Nanobody design against a bacterial Ig-like domain-containing protein

The target is a bacterial Ig-like domain-containing protein, possibly just one domain of it: MAEILSLDINPTSGKQGDMVTAVVKATPDTKSVYGRIPEYGYMLQFRKEGDVFKLSMQIPYGAPPGVYMVSVYAVDNEGNRGEEKRFNFQVL

The starting nanobody, numbered sequentially along the chain: QVQLAETGGGLVQPGGARTLSCAASESILSIDYIGWYRQAPGKPRELVAEISSRGKTSYGDSLKGRFTISRDNAANTVNLQMNNLAPEDTALYYCNALIKGGIIFEPYWGQGTQVTVSS

Predicted starting complex, target first:
């Protein structure tokens, strides 16, 4: 089963327009890694880069200040999801 | 822009059942993910259930198999069967569609349909 092994987010807070980079290491059977912001319905696809999965994006200019719960999970070639890893991201 | 319309909400007795339906303006087979969220008073909106264009289903952590999502390709609807309803299921239920635009899947929302489980 695909699982998240490590999750590194830098930075963990920022203003609208700031860049955020997330780096995920996952089990070898992982096809894809996704992030979710369930309160708002967004889904984000990480890009596989060598042995890791990365996502770089700007904090949207329309995002209100506040704390956002972000959920990350791995998916295998058969579409099975691993356990979610959750963290809070703060928009200042 | 995909348009979504929810039906099936209303007042329900505890222990009761209800089916919500979401009609989409575009083929549900062309939408990457379509499903249901809910928002109870004073709480954040949360995922209830979703189904991918390939038919894979996922459920929110707290639902414990009481809810079932399905799609009707002929009617172009996505349906949520809710069983054994309790007061904590009282919420505004939203249909949601995710359409990939690069690395971001953009959410599109219906107006919501209220489900109220009487106390």
């Amino acid at each position: 089963m695909a699982e998240i092994l490590s999750l590194d987010i830098n930075p963990t807070s920022g203003k609208q327009g700031d860049m955020v980079t997330a780096v995920v290491k996952a089990t070898p059977d992982t096809k894809s890694v996704y992030g979710r912001i369930p309160e708002y319905g967004y889904m984000l696809q990480f890009r596989k880069e060598g042995d890791v999965f990365k996502l770089s994006m700007q904090i949207p200019y329309g995002a209100p200040p506040g704390v956002y719960m972000v959920s990350v999970y791995a998916v295998d070639n058969e579409g099975n999801r691993g356990e979610e890893k959750r963290f809070n991201f703060q928009v200042l | 822009q995909v348009q979504l319309a929810e039906t099936g909400g209303g007042l329900v007795q505890p222990g009761g059942a209800r089916t919500l339906s979401c009609a989409a303006s575009e083929s549900i087979l062309s939408i990457d993910y379509i499903g249901w969220y809910r928002q109870a008073p004073g709480k954040p909106r949360e995922l209830v259930a979703e189904i991918s264009s390939r038919g894979k289903t996922s459920y929110g952590d707290s639902l414990k198999g009481r809810f079932t999502i399905s799609r009707d390709n002929a009617a172009n609807t996505v349906n949520l069967q809710m069983n054994n309803l309790a007061p904590e299921d009282t919420a505004l239920y939203y249909c949601n569609a995710l359409i990939k635009g690069g690395i971001i899947f953009e959410p599109y929302w219906g107006q919501g349909t209220q489900v109220t489980v009487s106390s």

All structures and binding effects here are computed, not measured.

The first candidate changes the nanobody's glycine 101 to arginine, in CDR3, and computed binding goes up. Neither residue holds a steady contact with the target, so the contacts don't explain the gain. This becomes the working design.

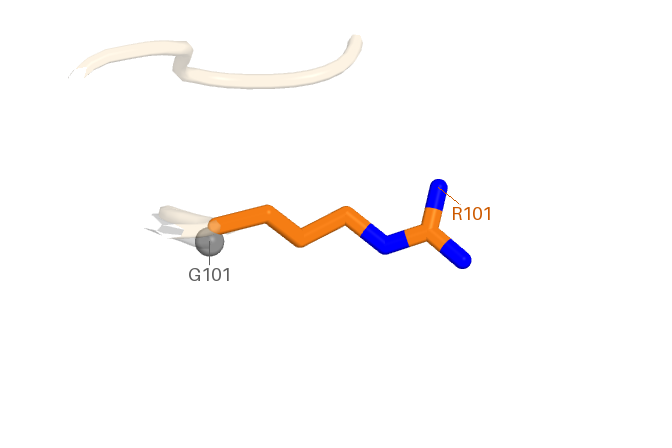
Glycine 101 to arginine, with no target residue near enough to draw; close-ups show old side chains in gray, new ones in orange and target residues in blue. In every panel, a dashed line is a polar contact in that particular model; the text counts only contacts that most of the models share.

Changing proline 107 to alanine, also in CDR3, is predicted to destabilize the complex greatly. Proline lies against target Gly41 and Tyr42, whereas alanine reaches only Gly41, and the binder's Ile104 loses Tyr42 too. The proline ring may help hold the loop in shape, so the working design keeps it.

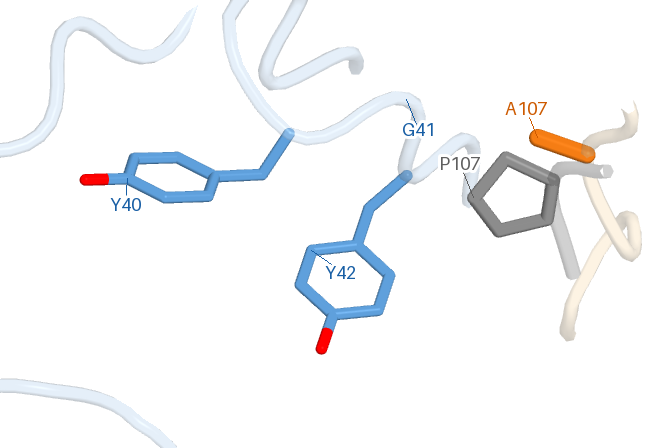
Proline 107 to alanine, beside target Tyr40, Gly41 and Tyr42.

With arginine 54 to glycine in CDR2, computed binding stays about level. Neither residue engages the target steadily, and a new salt bridge from the binder's Glu50 to target Arg81 brings no net benefit. The change is not carried forward.

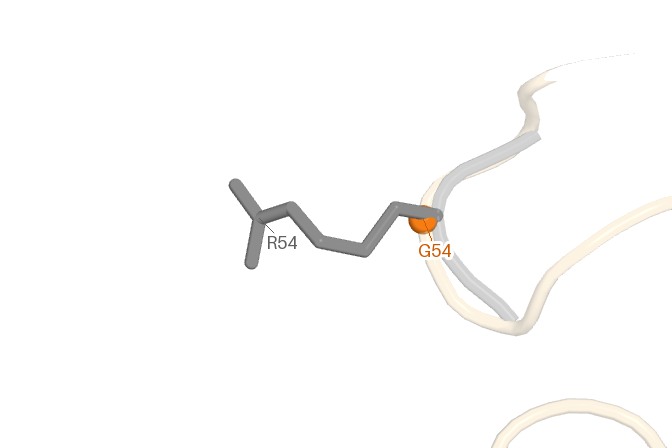
Arginine 54 to glycine, with no target residue close enough to show.

Glutamate 50 to glutamine, in CDR2, is expected to hurt. The salt bridge to target Arg36 gives way to a hydrogen bond, and a new bridge between the binder's Asp61 and target Arg81 doesn't compensate. Since the two side chains are similar in shape, the negative charge probably matters. Glu50 stays.

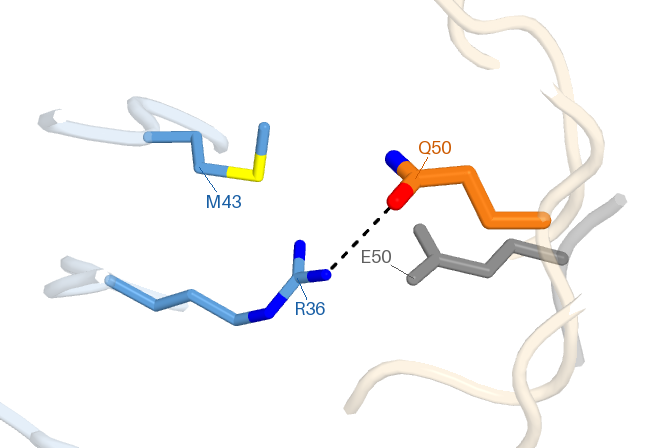
Glutamate 50 to glutamine, near target Arg36 and Met43.

The next candidate combines lysine 56 to glutamine in CDR2 with isoleucine 104 to tryptophan and phenylalanine 105 to methionine in CDR3. Computed binding drops sharply, and the nanobody has no reliable placement. In the working design, Lys56 meets target Gly79 and Asn80, Ile104 touches Tyr42 and Leu44, and Phe105 rests on Tyr34 and Met43. This candidate alone can't show which change is responsible, and none is kept.

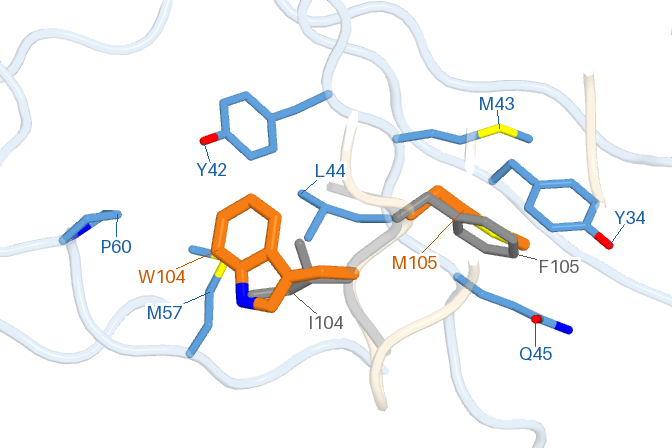
Isoleucine 104 to tryptophan and phenylalanine 105 to methionine, with target Tyr34 and Tyr42 through Gln45.

Isoleucine 103 to glutamate, in CDR3, is predicted to destabilize the complex. Glutamate preserves the backbone hydrogen bond with target Gln45 and the contact with Leu55, and even adds a salt bridge to Arg47. One possible explanation is that pulling a charge partly out of water costs more than the bridge repays. The working design keeps isoleucine.

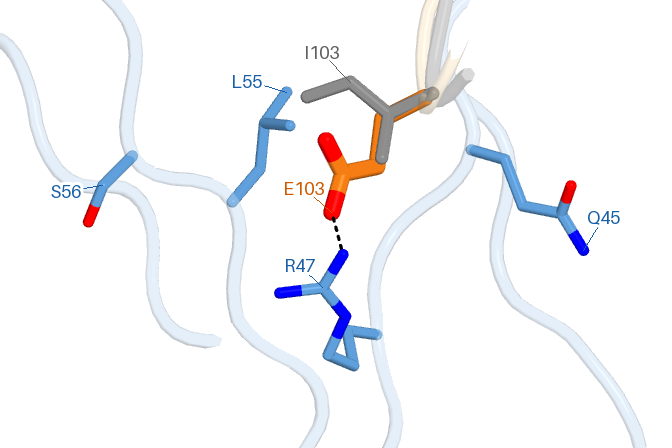
Isoleucine 103 to glutamate, among target Gln45, Arg47 and Leu55.

Changing phenylalanine 105 to isoleucine sends computed binding far down, and no dependable pose emerges. Phenylalanine covers target Tyr34 and Met43 while its backbone hydrogen bonds to that of Met43. Isoleucine is also hydrophobic, but its shorter, branched shape probably can't replace a flat ring. It is dropped.

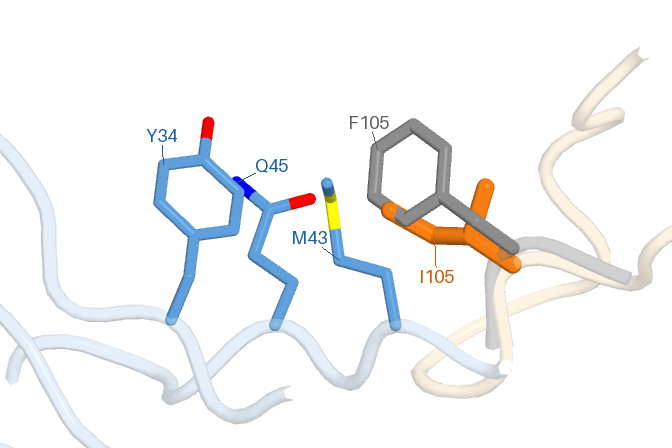
Phenylalanine 105 to isoleucine, facing target Tyr34, Met43 and Gln45.

Together, lysine 56 to threonine, asparagine 96 to leucine and proline 107 to phenylalanine are expected to hurt badly. The binding pose becomes uncertain. Asn96, at the base of CDR3, has no steady target contact to lose, but Lys56 reaches the Gly79 loop and Pro107 sits against Gly41 and Tyr42. The effects can't be separated, and the working design stands.

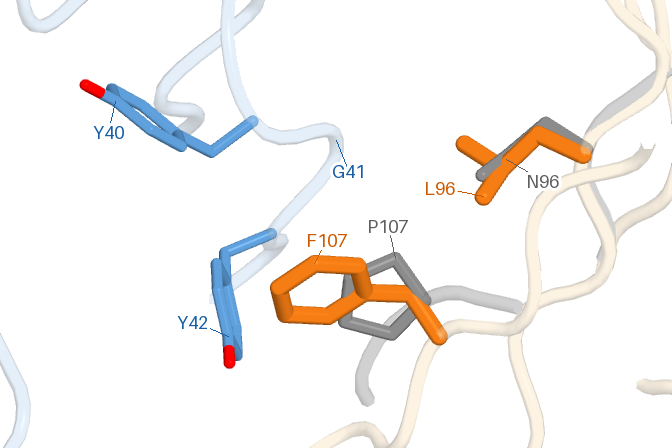
Proline 107 to phenylalanine and asparagine 96 to leucine, laid onto the working design's pose near target Tyr40, Gly41 and Tyr42.

With glutamate 50 to tyrosine, computed binding falls steeply. Tyrosine hydrogen bonds to target Tyr73, and the binder's Leu47 now touches Arg36, but the salt bridge to Arg36 is gone. As with glutamine, losing the charge is a likely cause, and the extra bulk may add to the cost. Glutamate remains.

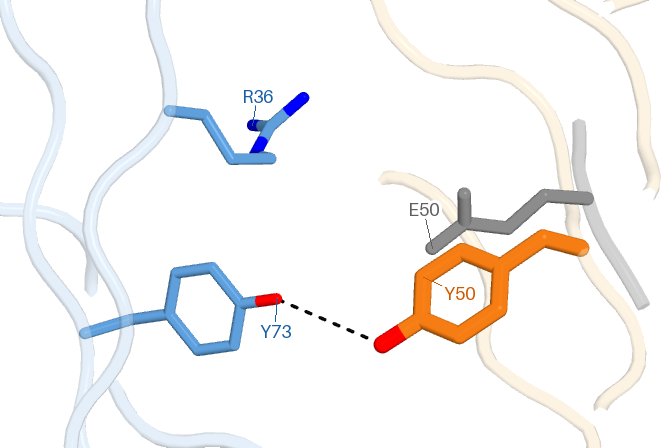
Glutamate 50 to tyrosine, with target Arg36 and Tyr73.

Another candidate makes tyrosine 33 to isoleucine in CDR1, plus leucine 98 to serine and glutamate 106 to proline in CDR3. It is predicted to destabilize the complex severely, leaving no trustworthy pose. Tyr33 and Leu98 both lean on target Met43, while Glu106 only grazes Tyr42. Reduced cover for Met43 or a loop bent by proline could be responsible. The set is discarded.

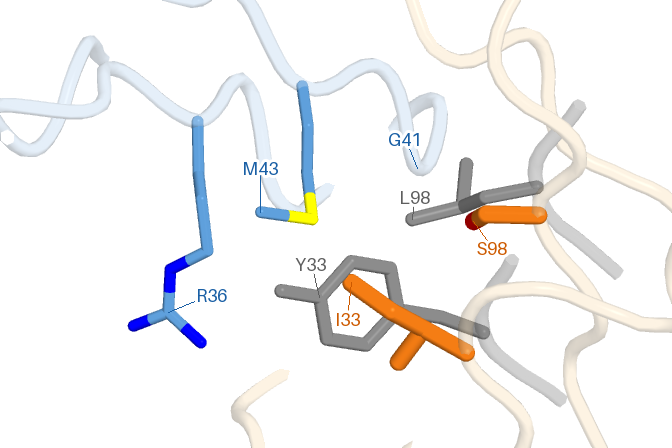
Leucine 98 to serine and tyrosine 33 to isoleucine, around target Arg36, Gly41 and Met43.

Serine 58 to glutamate in CDR2, combined with phenylalanine 105 to leucine and proline 107 to tryptophan, lowers computed binding a great deal. Again the placement is unreliable. Ser58 only brushes target Arg81, but the other two changes hit positions already sensitive to single substitutions. That makes them suspects without isolating either, and nothing carries over.

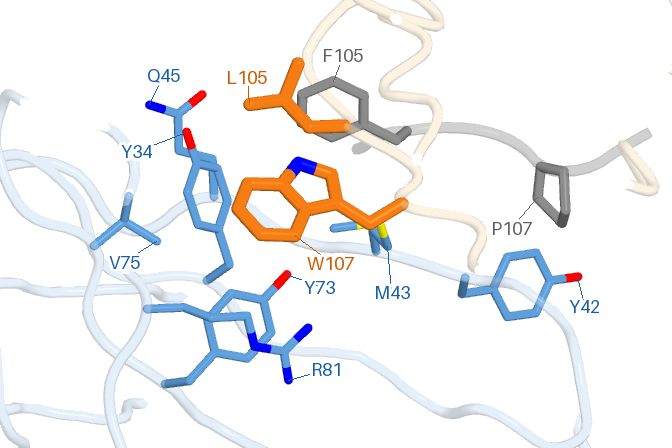
Phenylalanine 105 to leucine and proline 107 to tryptophan, near target Tyr34, Tyr42, Met43 and Gln45.

On its own, phenylalanine 105 to methionine is expected to hurt greatly. Methionine retains both the backbone hydrogen bond and the packing with target Met43, but loses Tyr34. This suggests that the ring's contact with Tyr34 matters, and this change could be enough to account for the earlier triple that contained it. Phe105 stays.

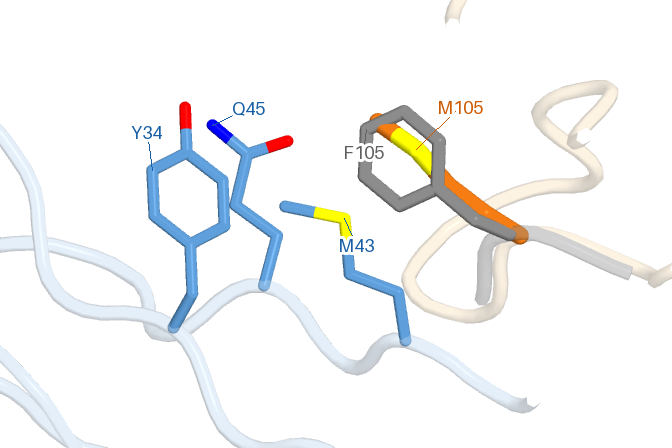
Phenylalanine 105 to methionine, beside target Tyr34, Met43 and Gln45.

Computed binding goes down with lysine 56 to leucine. Lysine lies along target Gly79 and hydrogen bonds to Asn80, whereas leucine makes no lasting contact. A long side chain with a polar tip seems to suit this loop, so the working design retains lysine.

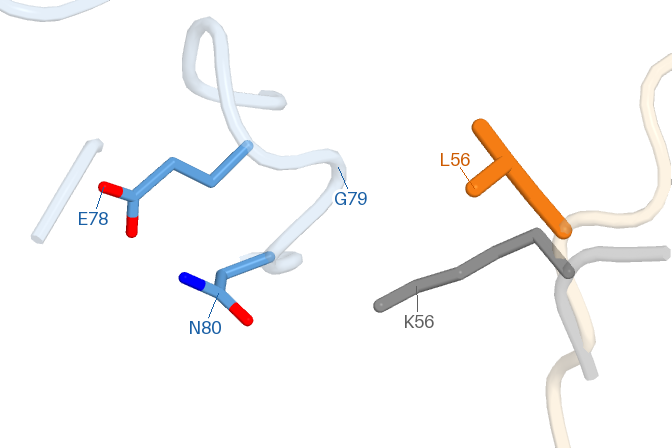
Lysine 56 to leucine, by target Glu78, Gly79 and Asn80.

Combining tyrosine 33 to tryptophan, lysine 56 to leucine and proline 107 to tyrosine is predicted to destabilize the complex heavily. No convincing pose is found. Leu56 alone costs less, so the larger rings, at positions facing target Met43 and Gly41, probably contribute, though their shares are unknown. None is adopted.

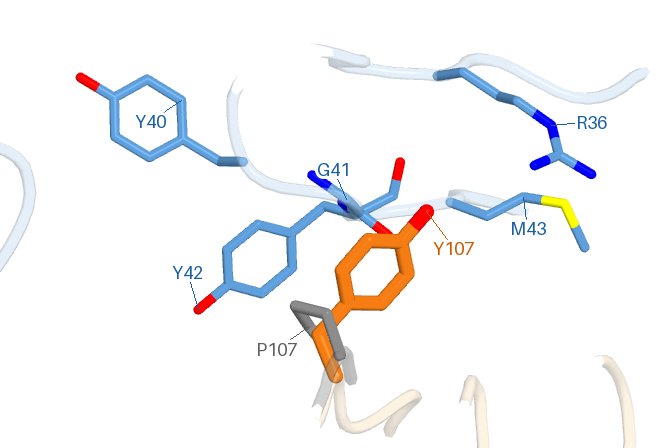
Proline 107 to tyrosine, laid onto the working design's pose near target Arg36 and Tyr40 through Met43.

Lysine 100 to aspartate, in CDR3, leaves computed binding roughly unchanged. Either residue hydrogen bonds to target Gln45, so the sign of the charge seems unimportant. Nearby contacts shuffle: the binder's Gly102 and Phe105 pick up Gln45 and its Tyr37 picks up Gly41, while Ile104 loses Tyr42 and Pro107 loses Gly41. The working design stays as it is.

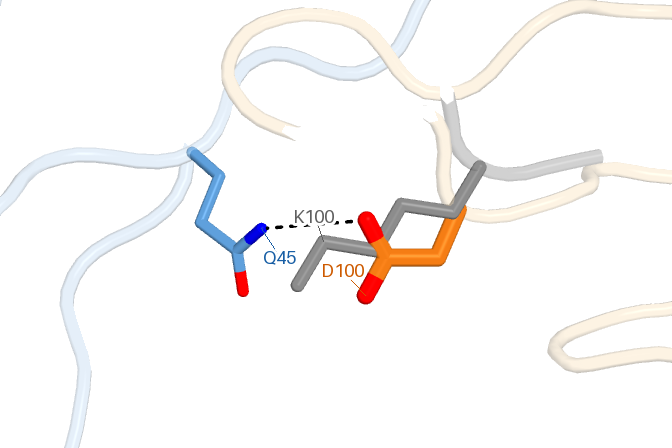
Lysine 100 to aspartate, next to target Gln45.

Serine 58 to tyrosine is expected to help. Where serine hardly reaches target Arg81, tyrosine packs against it and hydrogen bonds to the backbone of Gly79. The binder's Glu50 also gains a salt bridge to Arg81. An aromatic ring with a hydroxyl plausibly suits both the arginine and the loop backbone, and Tyr58 joins the working design.

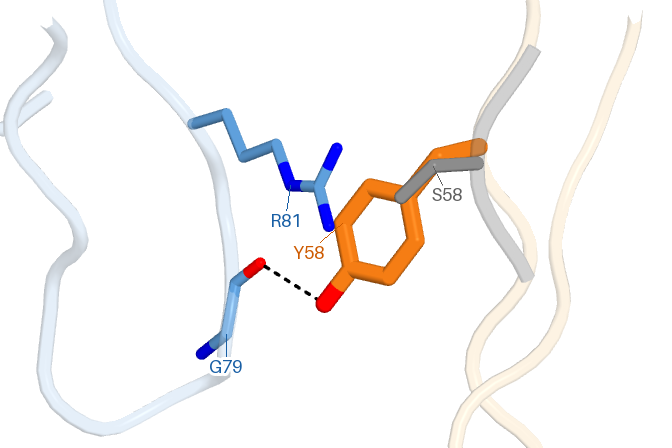
Serine 58 to tyrosine, with target Gly79 and Arg81.

With tyrosine 33 to leucine, isoleucine 103 to leucine and isoleucine 104 to phenylalanine, computed binding rises. Leu33 still touches target Met43, and Phe104 still meets Tyr42 and Leu44. Leu103 keeps the backbone hydrogen bond with Gln45 and adds packing against Gln45 and Arg47. The binder's Pro107 loses Gly41 and Tyr42, so those contacts appear dispensable in this setting. Hydrophobic fit may be better overall, but no single change can take the credit. All three enter the working design.

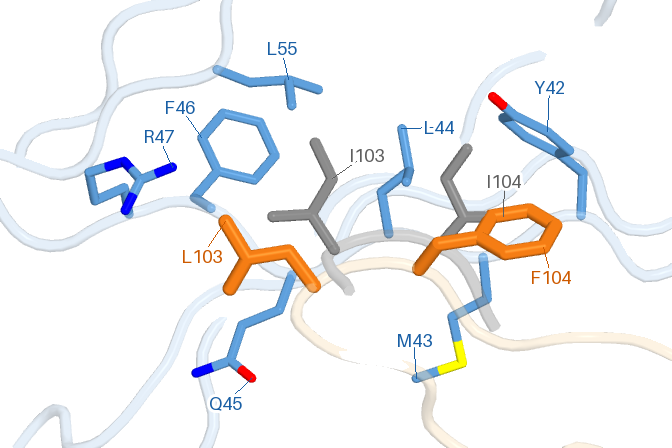
Isoleucine 103 to leucine and isoleucine 104 to phenylalanine, along target Tyr42 through Arg47.

Leucine 98 to methionine makes no clear difference to computed binding. Methionine keeps the contact with target Met43 and also reaches Gly41, suggesting that either hydrophobic side chain serves. Leucine is retained.

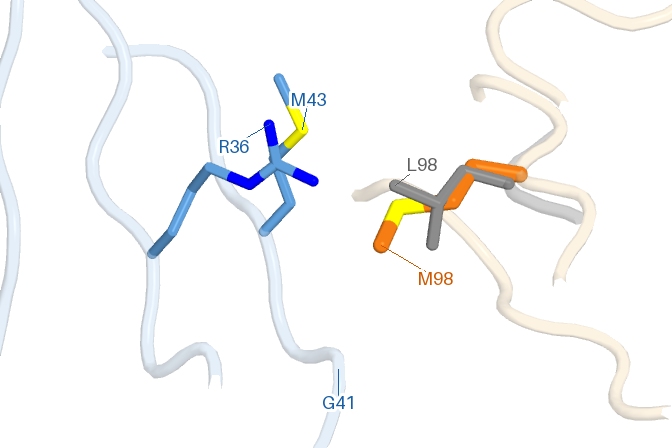
Leucine 98 to methionine, near target Arg36, Gly41 and Met43.

The best design overall carries Leu33, Tyr58, Arg101, Leu103 and Phe104. Its computed binding is far above the starting nanobody's, and its interface is predicted with confidence: QVQLAETGGGLVQPGGARTLSCAASESILSIDLIGWYRQAPGKPRELVAEISSRGKTYYGDSLKGRFTISRDNAANTVNLQMNNLAPEDTALYYCNALIKRGLFFEPYWGQGTQVTVSS

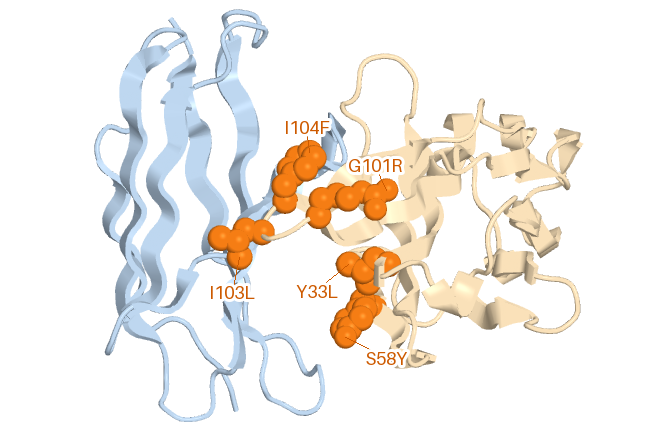
The whole final complex, with the target pale blue, the nanobody pale orange and side chains that differ from the start as orange spheres.

The predictions favor a CDR3 that pairs its backbone with the target strand at Met43 and Gln45 and covers it with hydrophobic side chains. That means phenylalanine at binder position 105 against target Tyr34 and Met43, and nonpolar residues at 103 and 104. Binder Leu33 and leucine or methionine at 98 also cover Met43, while either lysine or aspartate at 100 can hydrogen bond to Gln45. Proline is favored at 107, perhaps for loop shape, and arginine over glycine at 101, for reasons the contacts don't reveal.

In CDR2, the predictions favor glutamate at 50 facing target Arg36 and Arg81, lysine at 56 for Gly79 and Asn80, and tyrosine at 58 for Gly79 and Arg81. The framework's Tyr37, Pro44 and Arg45 meet the target's short helix at Pro38 and Glu39, but were never varied. The predictions argue against losing the ring at 105, the charge at 50, the lysine at 56 or the proline at 107, and against glutamate at 103, even though it forms a salt bridge.